# Side-chain swaps in a minibinder against ATP synthase subunit delta

The starting design was a helical minibinder of 67 residues, modelled against ATP synthase subunit delta from Bacteroidales, whose sequence here may represent one domain. All structures and outcomes described below were predicted computationally, and none was measured.

Target sequence: MEVGVLSMRYAKAMIEYAQEKGVEDRLYNEFFTLSHSFRVQPGLREVLDNPVVSVKDKLALICTAADGNGESSREFVRFITLVLRNRREGYLQFISLMYLDLYRKLKHIGVGKLITAVPVDKETENRIRSAAAHILHAQMELDTVIDPSIEGGFIFDINDYRLDASIATQLKRVKQQFIDKNRRIV

Starting design: EKTIEEFIEILKELGLSDEDLKIVRENGKKAKNIEEFLEKLSKVKGMSEKSKILVIAGYVIFVLKNQ

Here is the predicted structure of the unmutated complex.
């Protein structure tokens, strides 16, 4: 609980600072890339949690994770330096996610999630995202996730609504009907 | 036209209200393709947010079936 409160305080301070400097869009891209890096590179968190690693090396790693070979924004570097100076790098993943959420609320960006058993091509993703944006009169981001455990079909989440059209869910429905018949026969 | 009717049947199966289904069918008659249909539906007043979400979900079903 305290971790969540502190992380939100950092994220709120960051977006206020970013708006003041007019760089909230650039910082969104940097935190988006950084949050992706945390998700796909488990070693990132391990290095940041290691007290033997210097502040200088942690800063360089974080900037690479957020900006790659490109230059990090001055505002990003200043913020990360503050986080490291206060020894809060362990919160950085949560701070990044909270910044993204605050930015989306600020810019009125909706978020959808499409879970499929097999990859969906980019054109299909863009058609779905665009249709959602059009119908809702909002900017939309679509997060697509591949989950073979649903066996087929898809799950679609948008604005607190969920459509579960997975084959795994349909099989559970069939099993329930079969169980009911066997109870009555027995 | 046939494609739009297929899409409307998907929306009916998803549980669109009878009131909103009337609106959807009326706009479907005026549209030549799914994209034009979605454009017309985006301009409809009185359709609930839930029904708009169902329209989007139906479009996801339609697009993924024809991928």
């Amino acid at each position: 609980m305290e971790v969540g409160v502190l992380s939100m305080r950092y994220a709120k301070a960051m977006i206020e600072y970013a708006q003041e400097k007019g760089v909230e869009d650039r910082l969104y891209n940097e935190f988006f890339t950084l949050s992706h890096s945390f998700r796909v590179q488990p070693g990132l968190r391990e290095v940041l949690d290691n007290p033997v690693v210097s502040v200088k090396d942690k800063l360089a790693l974080i900037c690479t994770a957020a900006d790659g070979n490109g230059e990090s924004s001055r505002e990003f570097v200043r913020f990360i330096t503050l986080v490291l100076r206060n020894r809060r790098e362990g919160y950085l993943q949560f701070i990044s996610l909270m910044y993204l959420d605050l930015y989306r609320k600020l810019k009125h960006i909706g978020v959808g999630k499409l879970i499929t058993a097999v990859p969906v091509d980019k054109e299909t993703e863009n058609r779905i995202r665009s249709a959602a944006a059009h119908i809702l009169h909002a900017q939309m981001e679509l997060d697509t996730v591949i989950d073979p455990s649903i066996e087929g079909g898809f799950i679609f989440d948008i604005n607190d609504y969920r459509l579960d059209a997975s084959i795994a869910t349909q099989l559970k429905r069939v099993k329930q009907q079969f169980i009911d018949k066997n109870r009555r026969i027995v | 036209e046939k494609t739009i009717e297929e899409f409307i049947e998907i929306l009916k199966e998803l549980g669109l209200s009878d009131e909103d289904l009337k609106i959807v069918r009326e706009n479907g008659k005026k549209a030549k393709n799914i994209e034009e249909f979605l454009e017309k539906l985006s301009k409809v007043k009185g359709m609930s947010e839930k029904s708009k979400i169902l329209v989007i979900a139906g479009y996801v079903i339609f697009v993924l079936k024809n991928q």

The binder sat mainly on its fourth helix. There, I53, I56 and V60 lay along a largely hydrophobic surface formed by the target's helical residues I128, A132, I135 and L136 and strand residues F154, F156, I158 and Y161. From helix 3, binder E35 made a salt bridge with target R127, and binder E39 a hydrogen bond with target H134. Binder L14, in helix 1, touched target L163, while the terminal Q67 reached target V120 and T124.

Each candidate was made from, and compared with, the best design so far, called the baseline. Throughout, residues numbered up to 67 belong to the binder and those above 100 to the target.

## 1. L38A and I61T

The first candidate combined L38A in helix 3 with I61T in helix 4 and was a poorer predicted binder than the starting design. A38 still met target I135 and added A131, while T61 kept F154 but left L163. The hydrogen bonds of binder E39 and Q67 disappeared. Reduced bulk at 38 or a hydroxyl beside an aromatic ring may have been responsible.

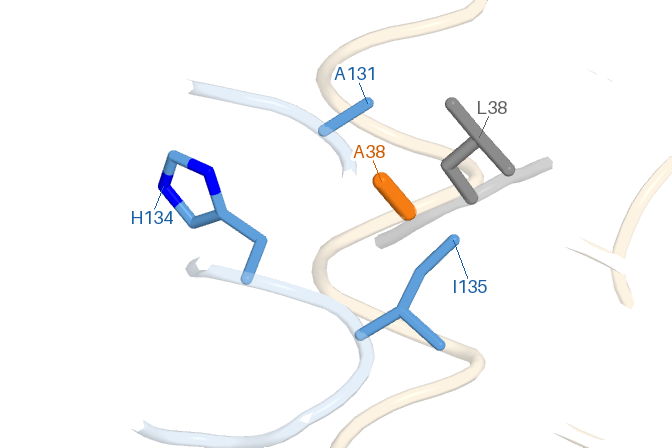
L38A beside target A131, H134 and I135, with the old side chain in gray, the new one in orange and target residues in blue. In every panel, a dashed line is a polar contact in that particular model; the text goes by what most predictions agree on, which may be fewer bonds.

## 2. E39L and I61A

With E39L in helix 3 and I61A in helix 4, the design outperformed the start in silico. L39 rested against target H134 without the former hydrogen bond, and A61 retained F154 while giving up L163. Binder V60 gained target L114, although L38 loosened from I135. A small nonpolar residue at 61 may have let helix 4 settle better, but neither swap was tested alone. Both entered the baseline.

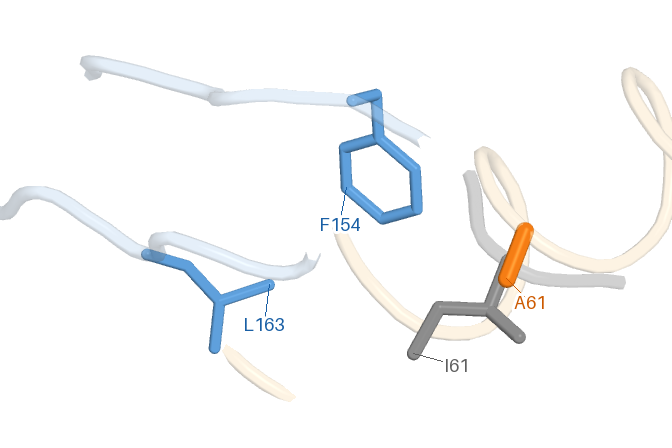
I61A near target F154 and L163.

## 3. E35L and A57G

Pairing E35L in helix 3 with A57G in helix 4 gave a candidate expected to be a weaker binder. E35 by now only grazed target R127, and leucine found no lasting partner. Removing the methyl group of A57 reduced its packing against target L163 to a marginal touch. Glycine also tends to destabilize helices, which may have added to the cost.

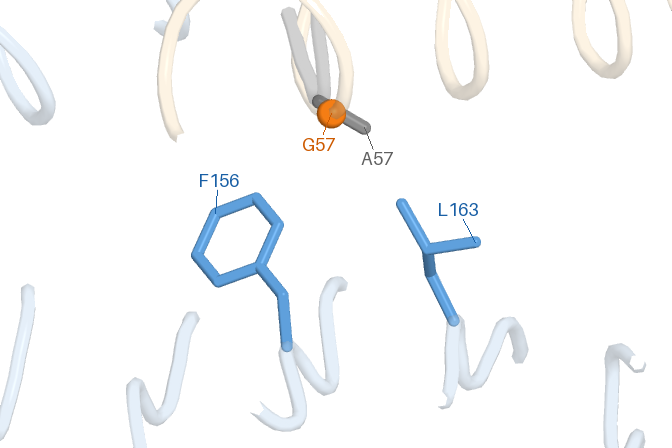
A57G near target F156 and L163.

## 4. L39R and K50F

The swaps L39R in helix 3 and K50F in helix 4 underperformed the baseline in silico. Arginine lost the contact that leucine had made with target H134, whereas F50 kept Y161 and reached R183. The loss at 39 may have outweighed the added contact, or the phenylalanine may itself have been unfavorable.

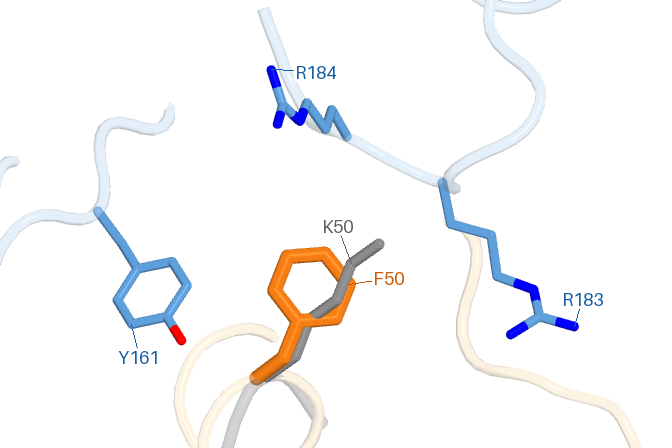
K50F with target Y161, R183 and R184, the old binder superimposed on the new pose.

## 5. I56K and V63I

This candidate carried I56K and V63I, both in helix 4, and was a far poorer predicted binder. It could not be placed reliably on the target. In the baseline, I56 had nestled among target A132, I135, L136 and F156, and V63 had met T124 and I128. Burying a charge in the nonpolar pocket seemed a likelier cause than the conservative change at 63.

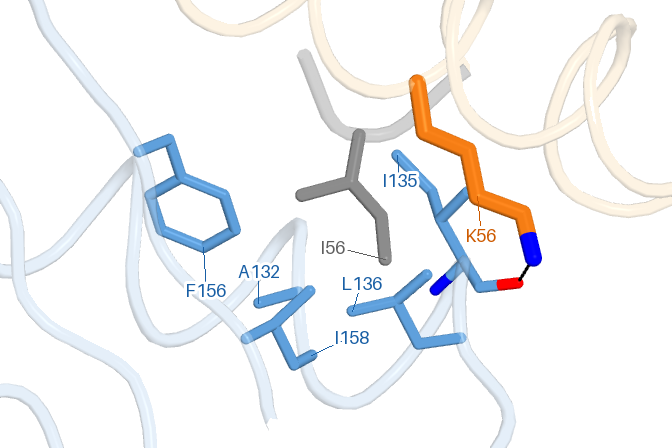
I56K with target A132, I135, L136, F156 and I158.

## 6. A57G and Y59R

Together, A57G and Y59R in helix 4 were expected to make a weaker binder. Tyrosine had lain against target R127 and A131; arginine kept A131 but brought its positive charge close to R127. Glycine again loosened the contact with target L163, and binder K50 left Y161. Repulsion and lost packing could both have contributed, despite new contacts from V63 and L64.

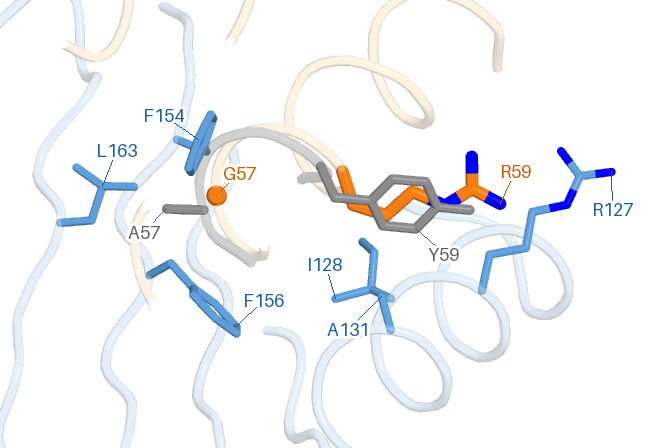
Y59R and A57G with target R127, I128, A131, F154, F156 and L163.

## 7. E35R and K50R

Introducing E35R in helix 3 and K50R in helix 4 produced a poorer predicted binder. R50 leaned on target Y161 as lysine had, R35 made no persistent contact, and binder A57 lost L163. Reversing the charge at 35, in the neighborhood of target R127, may have been unfavorable, though the contacts offered no firm explanation.

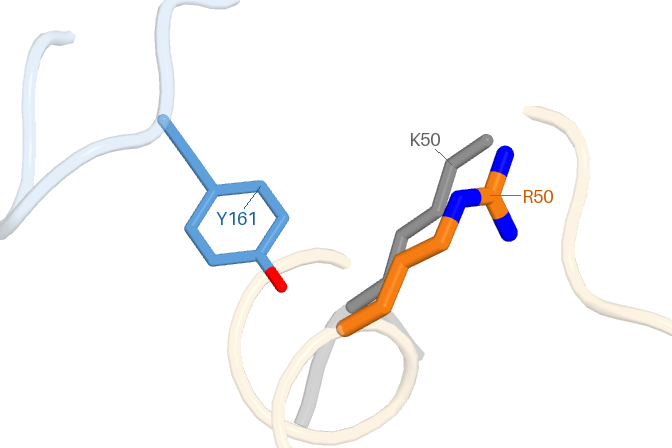
K50R beside target Y161.

## 8. L38E and I56L

The candidate with L38E in helix 3 and I56L in helix 4 underperformed by a wide margin in silico. Position 38 stayed peripheral, brushing target R127 and H134 instead of A131 and I135. L56 remained in the pocket but exchanged L136 for A131. Elsewhere, binder S42 lost I135 and V60 lost L114. Leucine's different branching, or the new charge at 38, may have disturbed how the helices sat.

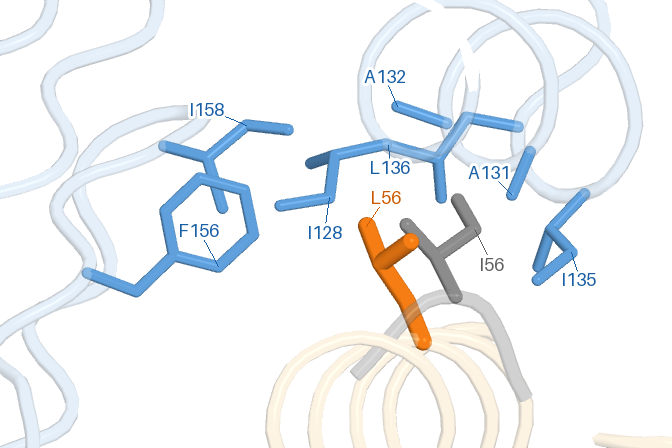
I56L among target residues including A131, A132, I135, L136 and F156.

## 9. E49Q and V55G

With E49Q and V55G in helix 4, the design was expected to be a much weaker binder, and no dependable pose emerged. E49 had rested on target Y161, while V55 had only skimmed I135. Such modest contacts hardly explained the size of the effect, so glycine may instead have destabilized the main binding helix.

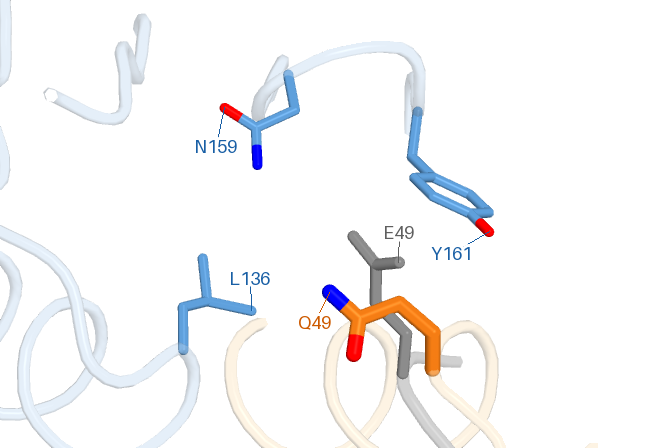
E49Q with target L136, N159 and Y161.

## 10. S42T and Q67V

Combining S42T in helix 3 with Q67V at the terminus gave a far poorer predicted binder. T42 preserved the backbone hydrogen bond to target H137 and added packing against H134. Q67 had hydrogen-bonded to target T124 and the backbone of P119 and D121, which valine's side chain could not do. Binder V60 and V63 also lost L114 and I128, respectively. Release of the polar terminal anchor was a plausible cause.

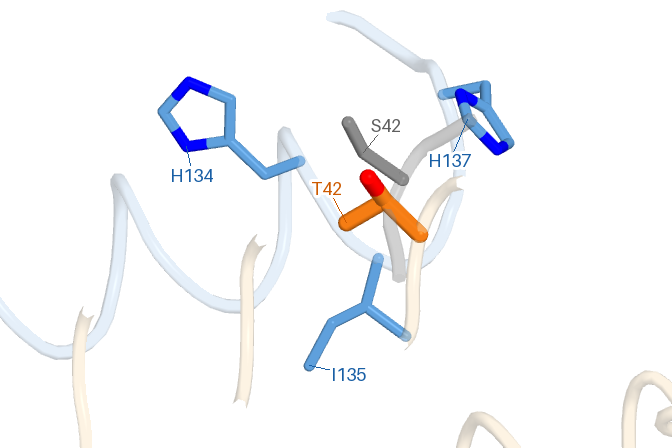
S42T beside target H134, I135 and H137.

## 11. L38F and I56W

The aromatic swaps L38F in helix 3 and I56W in helix 4 underperformed heavily in silico, leaving the binder's placement uncertain. L38 had been at the fringe of the interface, whereas I56 had filled the space between the target's helix and F156. Tryptophan was probably too large for that space, although F38 may have contributed.

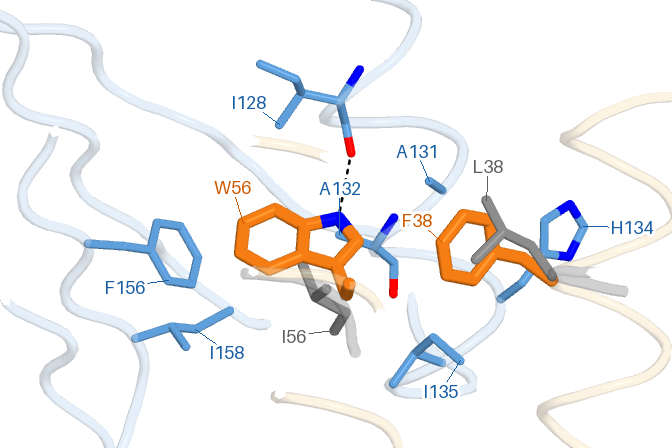
I56W and L38F with target residues including A131, A132, H134, I135 and F156.

## 12. E35D and Q67E

A candidate bearing E35D in helix 3 and the terminal swap Q67E was expected to be a weaker binder. The shorter aspartate lost the faint contact with target R127. E67 gave up glutamine's hydrogen bonds and placed a negative charge near target D121, while binder Y59, V60 and V63 each shed packing. This suggested that the target's loop preferred a neutral hydrogen-bond donor.

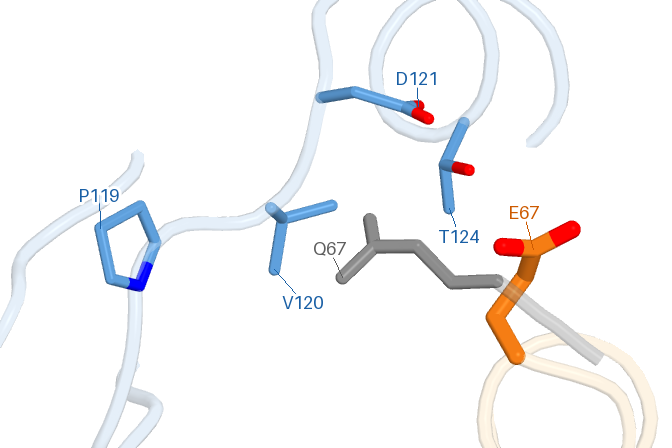
Q67E near target P119, V120, D121 and T124.

## 13. V55I and V63Q

The helix 4 swaps V55I and V63Q yielded a better predicted binder. I55, like valine, only brushed target I135. Q63 kept I128 and exchanged T124 for R127. Along the helix, binder K52 gained L136, Y59 gained I128 and L64 gained T116. The benefit may have come from this broader packing, and could not be assigned to either swap. Both were carried forward alongside E39L and I61A.

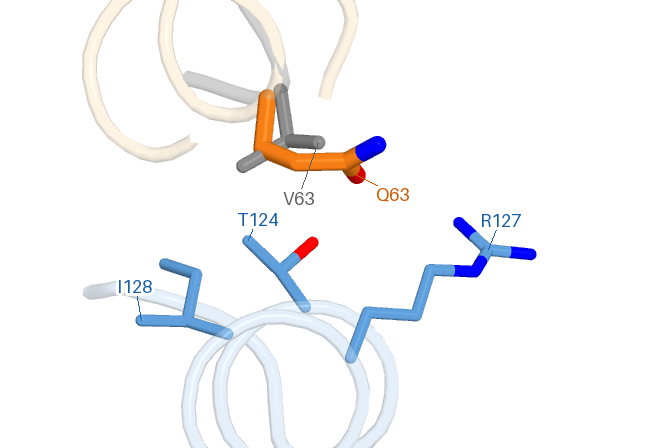
V63Q beside target T124, R127 and I128.

## 14. S42M and V60L

Adding S42M in helix 3 and V60L in helix 4 made a much poorer predicted binder than the new baseline, with no trustworthy pose. Serine had sat against target H134 and I135, and valine among L114, I128, F154 and F156. Both replacements were larger, so crowding at either site could have pushed the binder away.

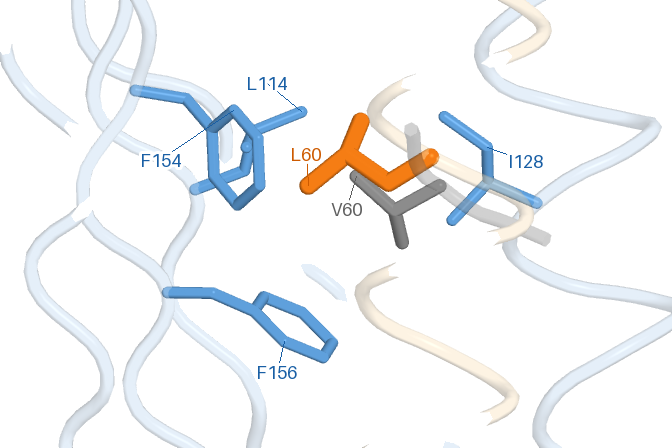
V60L with target L114, I128, F154 and F156.

## 15. E49Y and L54P

When helix 4 received E49Y and L54P, the candidate greatly underperformed in silico. Y49 retained the hydrogen bond that E49 made to target N159 in this baseline, but moved its packing from Y161 to L136. P54 lost leucine's slight touch on target L163. These changes were small, and proline's disruption of helical backbone hydrogen bonding seemed the likelier explanation.

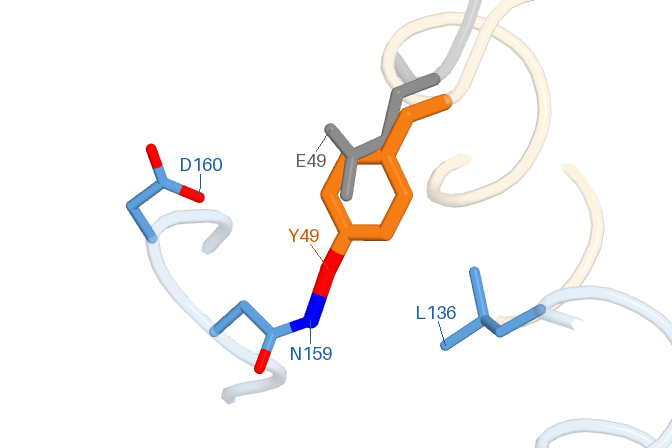
E49Y with target L136, N159 and D160, the old binder superimposed on the new pose.

## 16. E49K and I56Q

The combination of E49K and I56Q in helix 4 was expected to be a far weaker binder, and its position on the target was unresolved. Lysine reversed the charge beside target N159 and Y161, while glutamine put an amide at the position facing A132, I135, L136 and F156. As with I56K, a polar group probably suited this pocket poorly.

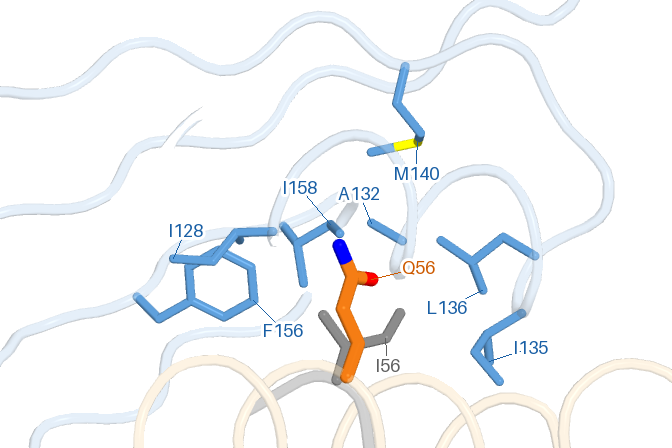
I56Q superimposed on the earlier design's pose, with target residues including A132, I135, L136 and F156.

## 17. L14V and I53F

With L14V in helix 1 and I53F in helix 4, the candidate outperformed the baseline in silico. V14 maintained the contact with target L163. F53 kept Y161 and traded L136 and I158 for F156, R162 and L163, while binder I56 picked up I158. The ring may have covered the target's strands more fully, perhaps accommodated by the smaller valine. Both swaps were retained.

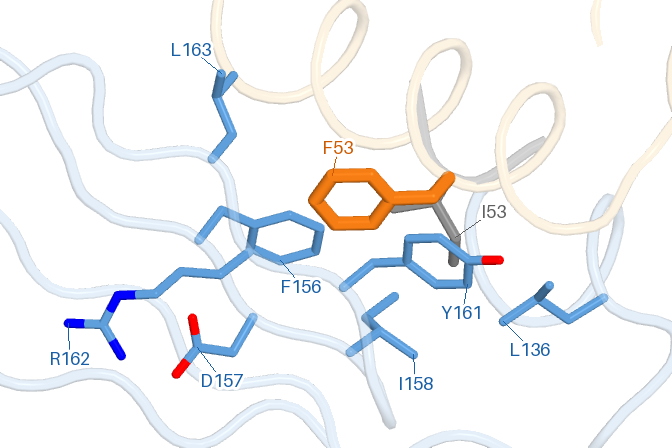
I53F among target residues including L136, F156, I158, Y161, R162 and L163.

## The resulting design and the target's preferences

Candidate 17 was the best design overall and was expected to be a much stronger binder than the start. It carried L14V, E39L, I53F, V55I, I61A and V63Q.

Final design: EKTIEEFIEILKEVGLSDEDLKIVRENGKKAKNIEEFLLKLSKVKGMSEKSKFLIIAGYVAFQLKNQ

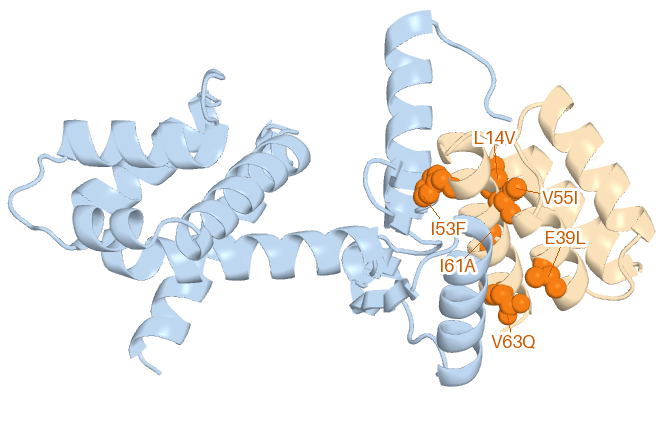
The whole final complex, with the target in pale blue, the binder in pale orange and side chains that differ from the start as orange spheres.

The predictions favored an intact helix 4 with a closely fitted hydrophobic face: an aromatic ring at 53 over the target's strands, isoleucine at 56 between I135 and F156, valine at 60 against I128 and F154, and alanine at 57 and 61. Around this core they favored tyrosine at 59 and glutamine at 63 beside target R127, nonpolar residues at 14, 39 and 55, a small serine at 42, and a neutral hydrogen-bond donor at 67 for the loop around target D121.

Because swaps always came in pairs, these preferences remained inferences about individual positions. The predictions argued against glycine or proline in helix 4, polar or reshaped side chains at 56, added bulk at 42 and 60, positive charge near target R127, and negative charge near target D121.